Engineer: How does a small protein grip a site of strands and loops where hydrophobic side chains lie among charges of both signs? The target is a DUF2314 domain-containing protein from Candidatus Magasanikbacteria, and the binder is a 76-residue minibinder.

Target sequence: MSIPSFQNDHFELNDGEAIHQESPTTFYMPPIEARKNLKAGDLVKLIFRMKEKSSDEISVERMWVIVDRKEGEEYVGKLDNDPVGDVYLKAGDEVRFEPRHVIQIDKK

Starting binder: QKKIVVKLASEKFTLDFINKIKELLAKGELEELREFLAIHGDYVLVKKSKNIFYIYDQNDPKAKKPLAIFTVEDVQ

A model of the two together, with the target as the first chain:
């Protein structure tokens, strides 16, 4: 399993660090140390870019992912909400991501 | 030649934000519009028909209260 990309998958993730670099005063990113030290059960927000089932359009949505584990520099988690768009992803699907993809952390 | 009519817009949207949405709708750049919305907040674009677009709060997309409604009209 690898970081999702349209080369191999029906969805991919926006690079939040790249967006922050382009728009540092308008696009929030959690501190890098927080993003690198997620634990199982943590809830994080990622930006998903998703191919639609019935059109050539790409849906883009902010969605929550529950972290299952860390594998090296990557995390594996499960999508915690259903997309609004007509797409293949659904709640419970596995998502592999890196700290750069994390745009929000919802810690208790 | 497309005219974008704003049927509804939340007061939290600035004129510049609304104008950017209108620009992208007029160009038919729906992917860019969806990304623009996701970059600037918890917003999701829902295409109600070929020419009618709603923007909802991503945290409550089943709500009956959209944040904005835009219509696209052809103009001579």
């Amino acid at each position: 399993m690898s970081i999702p990309s349209f080369q191999n998958d029906h969805f991919e993730l926006n690079d939040g660090e790249a967006i922050h670099q382009e728009s540092p005063t308008t696009f929030y990113m959690p501190p890098i140390e927080a993003r690198k030290n997620l634990k199982a059960g943590d809830l994080v927000k990622l930006i998903f870019r998703m191919k639609e089932k019935s059109s050539d359009e790409i849906s883009v949505e902010r969605m929550w992912v529950i972290v299952d584990r860390k594998e090296g520099e990557e995390y594996v988690g499960k999508l915690d909400n259903d997309p609004v768009g007509d797409v293949y992803l659904k709640a419970g699907d596995e998502v592999r991501f890196e700290p750069r993809h994390v745009i929000q952390i919802d810690k208790k | 030649q497309k005219k974008i009519v704003v049927k509804l817009a939340s007061e939290k949207f600035t004129l510049d934000f609304i104008n950017k949405i209108k620009e992208l709708l007029a160009k038919g750049e729906l992917e860019e519009l969806r990304e623009f919305l996701a970059i600037h907040g918890d917003y999701v674009l829902v295409k109600k028909s070929k020419n009618i677009f709603y923007i909802y709060d991503q945290n409550d997309p089943k709500a009956k209260k959209p944040l904005a409604i835009f219509t696209v009209e052809d103009v001579q």

Analyst: It has to cover nonpolar surface while giving nearby charges suitable partners, here mainly through its second helix, second strand and loops. Every structure and binding effect we discuss is predicted by computation, not measured.

Engineer: What does the first trial, Arg34Leu, do to the binder?

Analyst: Computed binding goes down. In the second helix, Arg34 forms salt bridges with target Glu52 and Glu57, hydrogen-bonds to Ser59 and rests against Val60. Leucine cannot supply those polar interactions, which may be why no reliable bound structure emerges.

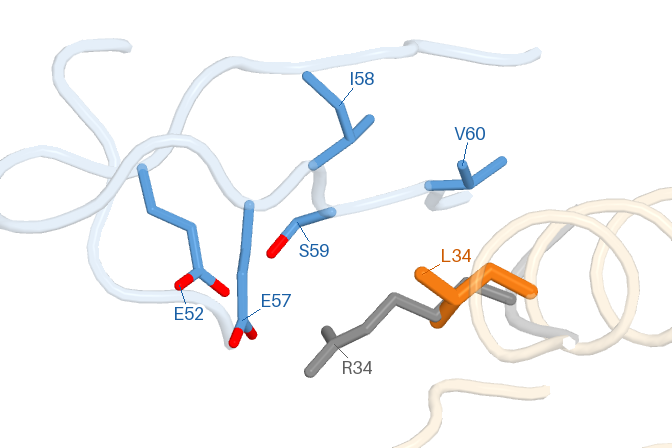
Arg34Leu near target Glu52, Glu57, Ser59 and Val60, with the old side chain gray, the new one orange and target residues blue. Here and below, any dashes link polar atoms that lie close in one sampled model; the description keeps to bonds found in a majority of the models.

Engineer: And Glu31Tyr + Arg34Asn?

Analyst: The pair underperforms in silico, leaving the binder's placement uncertain. Glu31, on the same helix, pairs with target Arg49 and touches Ile58. Both replacements remove a charge that has a partner, so neither can be blamed alone.

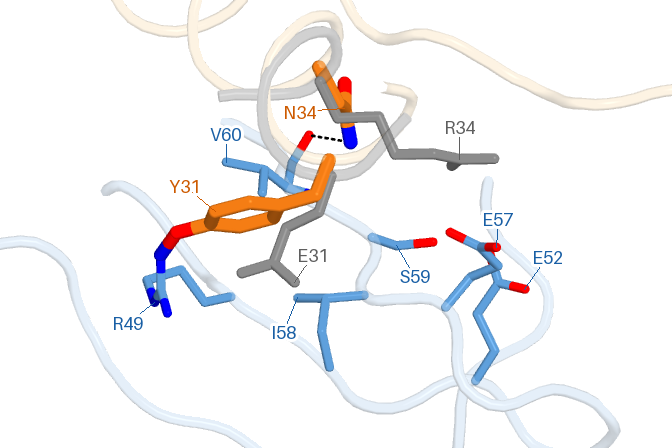
Glu31Tyr + Arg34Asn beside target Arg49, Glu52, Glu57 and Ile58.

Engineer: How does Glu31Leu + Asp74Glu fare?

Analyst: It is expected to enhance affinity and becomes the parent sequence. Leu31 gives up the salt bridge to target Arg49 but keeps the contact with Ile58, a natural nonpolar partner. Binder Glu35 gains packing against target Val60, while binder Arg34 loses its hydrogen bond to Ser59. Position 74, in the fourth strand, has no persistent target contact with either residue. Leucine seems the likelier contributor, but the two are not tested separately.

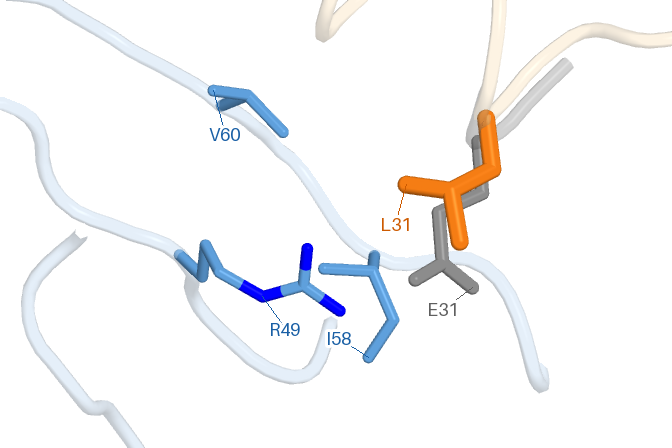
Glu31Leu with target Arg49, Ile58 and Val60.

Engineer: What about Val44Ala?

Analyst: It underperforms the new parent sequence in silico. From the second strand, Val44 lies against target Glu61 and Val84, whereas alanine reaches only Glu61. New contacts appear, including binder Val46 against target Val84, but apparently do not make up for the smaller side chain.

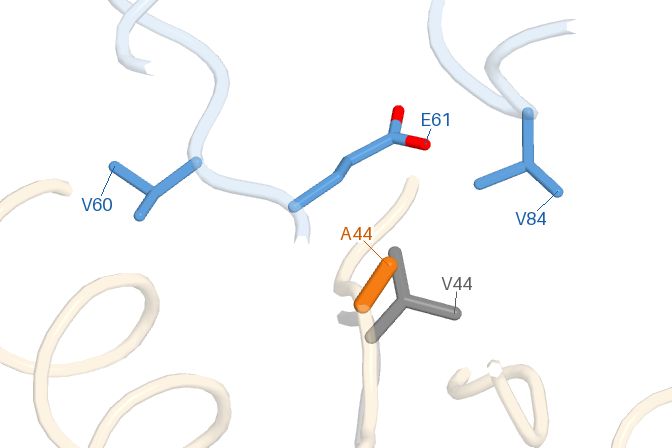
Val44Ala beside target Val60, Glu61 and Val84.

Engineer: What happens with Arg34Met?

Analyst: Computed binding goes down sharply, and the complex cannot be modelled reliably. In this parent sequence, Arg34 pairs with target Glu57 and leans on Val60. Methionine is long and flexible but neutral, suggesting that reach cannot stand in for charge.

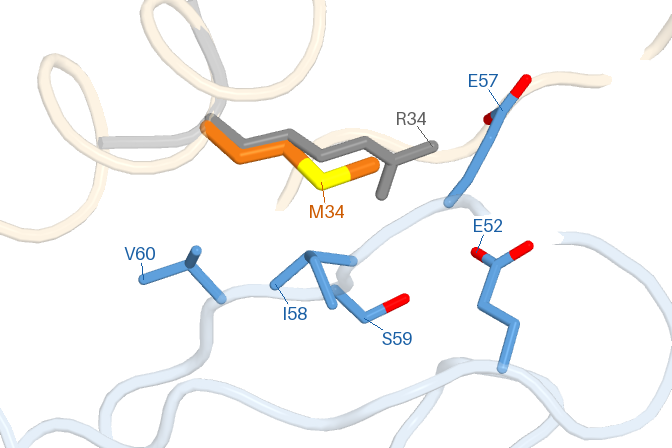
Arg34Met near target Glu52, Glu57 and Val60.

Engineer: And Ala38Asp + Gln58Phe?

Analyst: Together they are expected to reduce affinity greatly, with no trustworthy bound arrangement. Ala38, in the second helix, hydrogen-bonds through its backbone to target Arg62. Gln58, in a binder loop, hydrogen-bonds to target Glu61 and lies against it and Arg62. Aspartate may crowd a close approach, and phenylalanine cannot keep that hydrogen bond; either could matter.

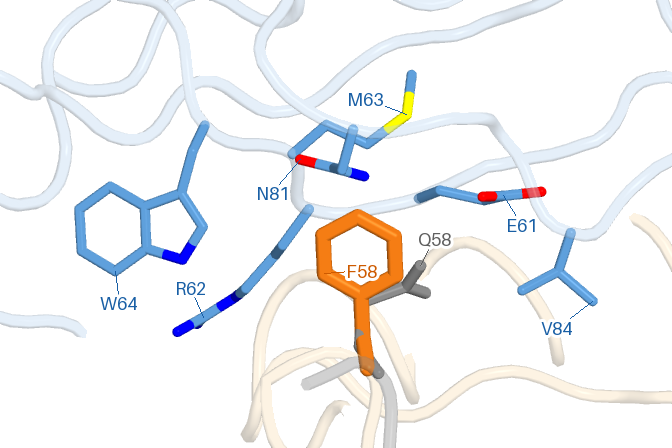
Gln58Phe, overlaid on the parent sequence's pose, near target Glu61, Arg62, Met63 and Val84.

Engineer: How does Arg34Thr compare?

Analyst: It underperforms badly in silico, without a dependable pose. Threonine is polar but short and uncharged, so it probably cannot replace arginine's link to target Glu57.

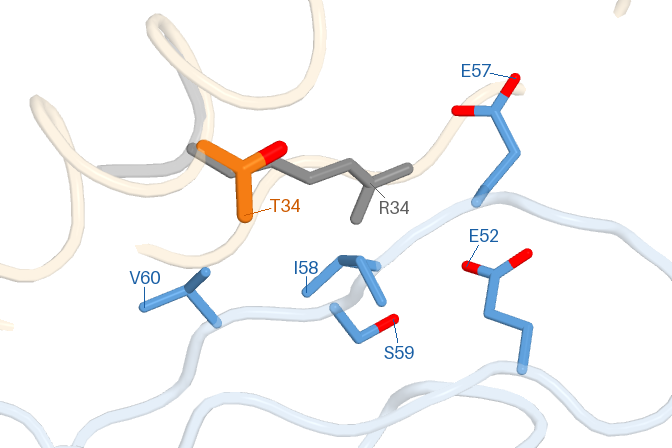
Arg34Thr near target Glu57, Ser59 and Val60.

Engineer: What comes of Leu30Gln + Gly41Tyr?

Analyst: Computed binding goes down steeply, and the binding mode becomes unclear. Leu30, in the second helix, only grazes target Glu57, while Gly41, in the following loop, makes a backbone hydrogen bond to target Arg62. Tyrosine might distort that loop, or glutamine might unsettle the helix; this trial cannot tell which.

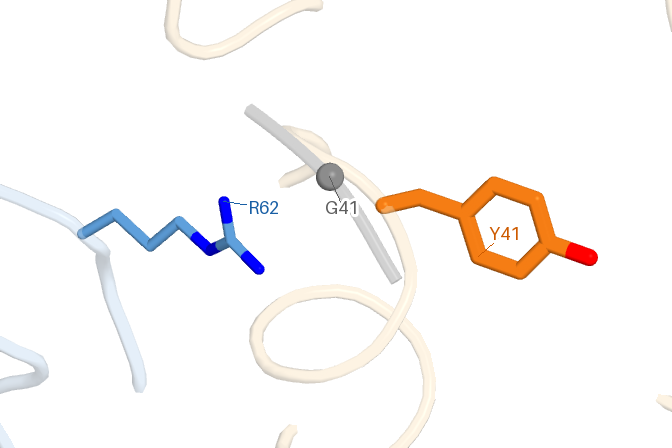
Gly41Tyr beside target Arg62.

Engineer: What does Ala38Pro do?

Analyst: It is expected to reduce affinity substantially. Proline lacks the amide hydrogen a helix needs, so it plausibly disturbs the backbone that meets target Arg62. No convincing complex is predicted.

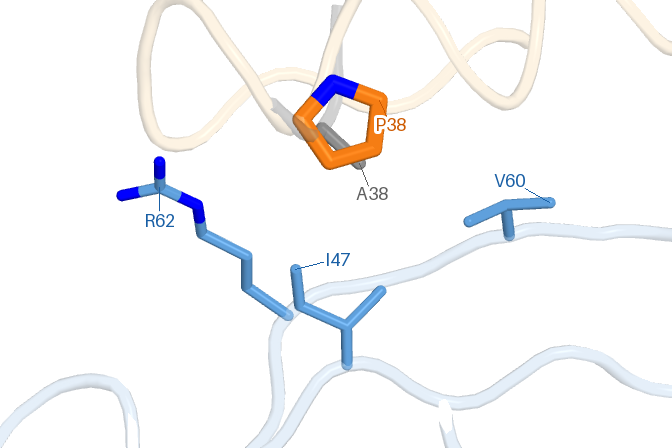
Ala38Pro near target Ile47, Val60 and Arg62.

Engineer: And Ala38Leu?

Analyst: Computed binding goes down just about as decisively, again a large loss without a reliable pose. Leucine suits helices, so bulk is the likelier problem. All the replacements tried here are larger than alanine, consistent with little room where the binder approaches target Arg62.

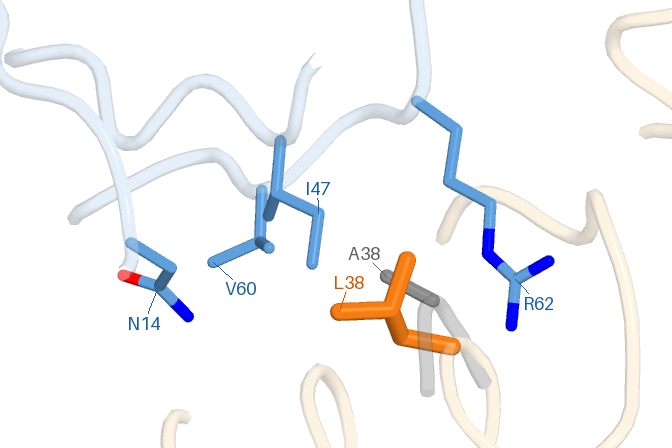
Ala38Leu among target Asn14, Ile47, Val60 and Arg62.

Engineer: What is the result of Leu30Trp + His40Tyr?

Analyst: The variant underperforms by a wide margin in silico. Both positions lie in the second helix, at the fringe of the interface. Trp30 brushes target Glu57 as leucine does, and Tyr40 skims target Thr26 as well as the Arg62 that histidine grazes. These light contacts do not explain the loss.

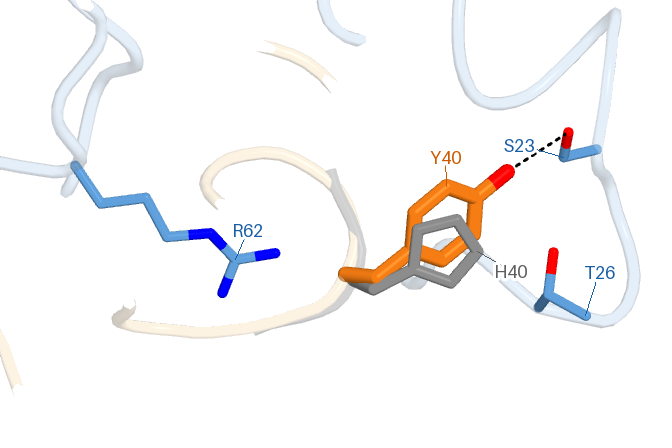
His40Tyr near target Ser23, Thr26 and Arg62.

Engineer: How about Arg34Pro?

Analyst: It is expected to reduce affinity severely, with no settled placement. Proline may bend the helix, but it also shares a simpler defect with every replacement tried here: no positive charge for target Glu57.

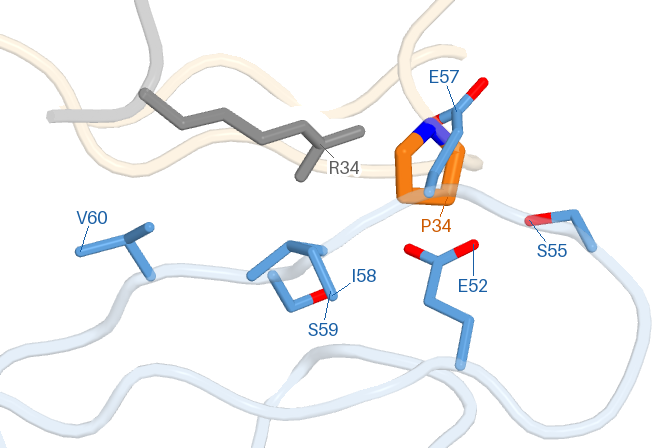
Arg34Pro, overlaid on the parent sequence's pose, near target Glu52, Glu57 and Val60.

Engineer: What does Gln58Tyr give?

Analyst: Computed binding goes far down, and the pose is unresolved. Tyrosine can donate a hydrogen bond, but its rigid ring may not fit where flexible glutamine meets target Glu61 and Arg62.

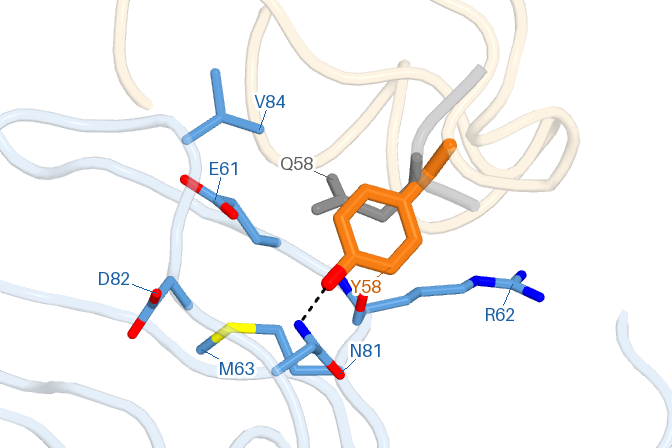
Gln58Tyr near target Glu61, Arg62, Met63 and Val84.

Engineer: And Gln58Arg?

Analyst: It outperforms in silico and is carried forward. The hydrogen bond to target Glu61 becomes a salt bridge. Arginine also hydrogen-bonds to the backbone of target Arg62 and Asp82 and nestles against Met63, Asn81 and Val84. Binder Asp42 loses its salt bridge to target Arg62, but the long, flexible cation appears to repay that cost.

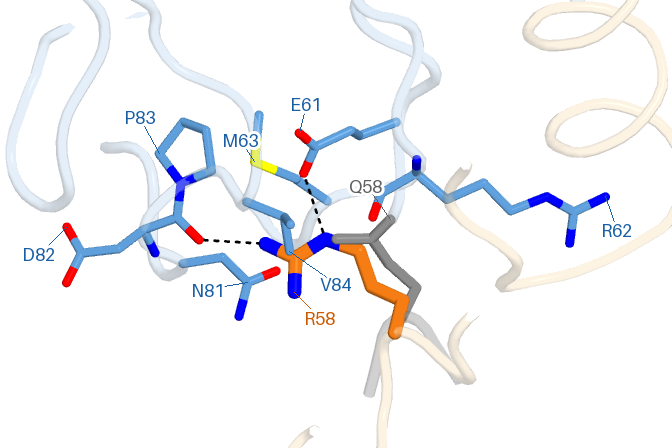
Gln58Arg among target Glu61, Arg62, Met63, Asn81, Asp82 and Val84.

Engineer: What follows from Ile39Pro + Arg58Ser?

Analyst: Computed binding goes down drastically, leaving no credible complex. Ile39, in the second helix, covers target Ile19 and Phe27 and makes a backbone hydrogen bond to Arg62. Proline could disrupt these contacts, while serine lacks the charge and reach of Arg58. Their shares of the loss are unknown.

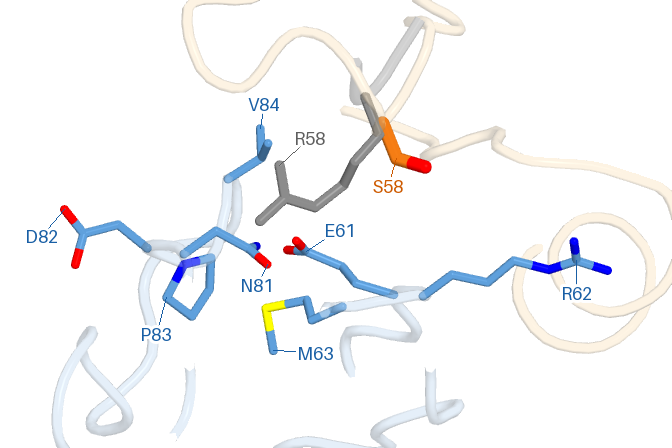
Arg58Ser near target Glu61, Met63, Asp82 and Val84.

Engineer: What about Tyr56Arg?

Analyst: It is expected to enhance affinity greatly and becomes the parent sequence. Neither residue at this position in the third strand contacts the target consistently, though binder Pro61 now rests against target Val84. A shift in the neighboring loop or a longer-range charge effect is possible, but the contacts do not explain so large a gain.

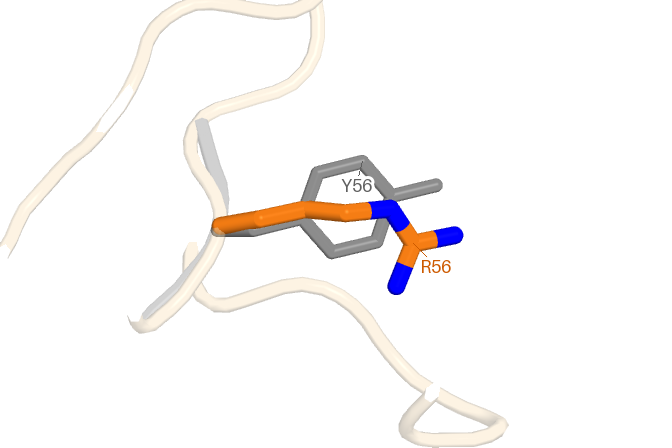
Tyr56Arg, with no target residue close enough to be drawn.

Engineer: Which design comes out best overall?

Analyst: The one carrying Glu31Leu + Tyr56Arg + Gln58Arg + Asp74Glu. It far outperforms the starting binder in silico, and its interface is predicted with confidence.

Final binder: QKKIVVKLASEKFTLDFINKIKELLAKGELLELREFLAIHGDYVLVKKSKNIFYIRDRNDPKAKKPLAIFTVEEVQ

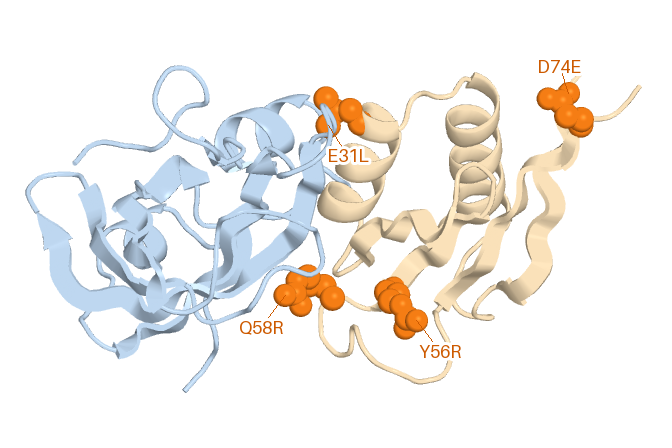
The whole final complex, with the target pale blue, the binder pale orange and side chains that differ from the start as orange spheres.

Engineer: So what does this target want from a binder?

Analyst: The predictions favor long positive side chains facing its acidic residues: binder Arg34 for target Glu52 and Glu57, and binder Arg58 for target Glu61 and the Asp82 backbone. They favor nonpolar cover from binder Leu31 on target Ile58, Ile39 on target Ile19 and Phe27, and Val44 on target Val84, though only Val44 is tested alone. Small residues at binder positions 38 and 41 appear to let the backbone reach target Arg62, with clearer evidence for Ala38. Arginine is also favored at binder position 56, for unclear reasons.

Binder Glu35, Asp42 and Lys47 pair with target Arg49, Lys45 and Glu57, respectively, but are never varied. The predictions argue against removing the charge at binder position 34, enlarging Ala38, shrinking Val44, placing an aromatic ring at position 58, or putting proline in the binding helix.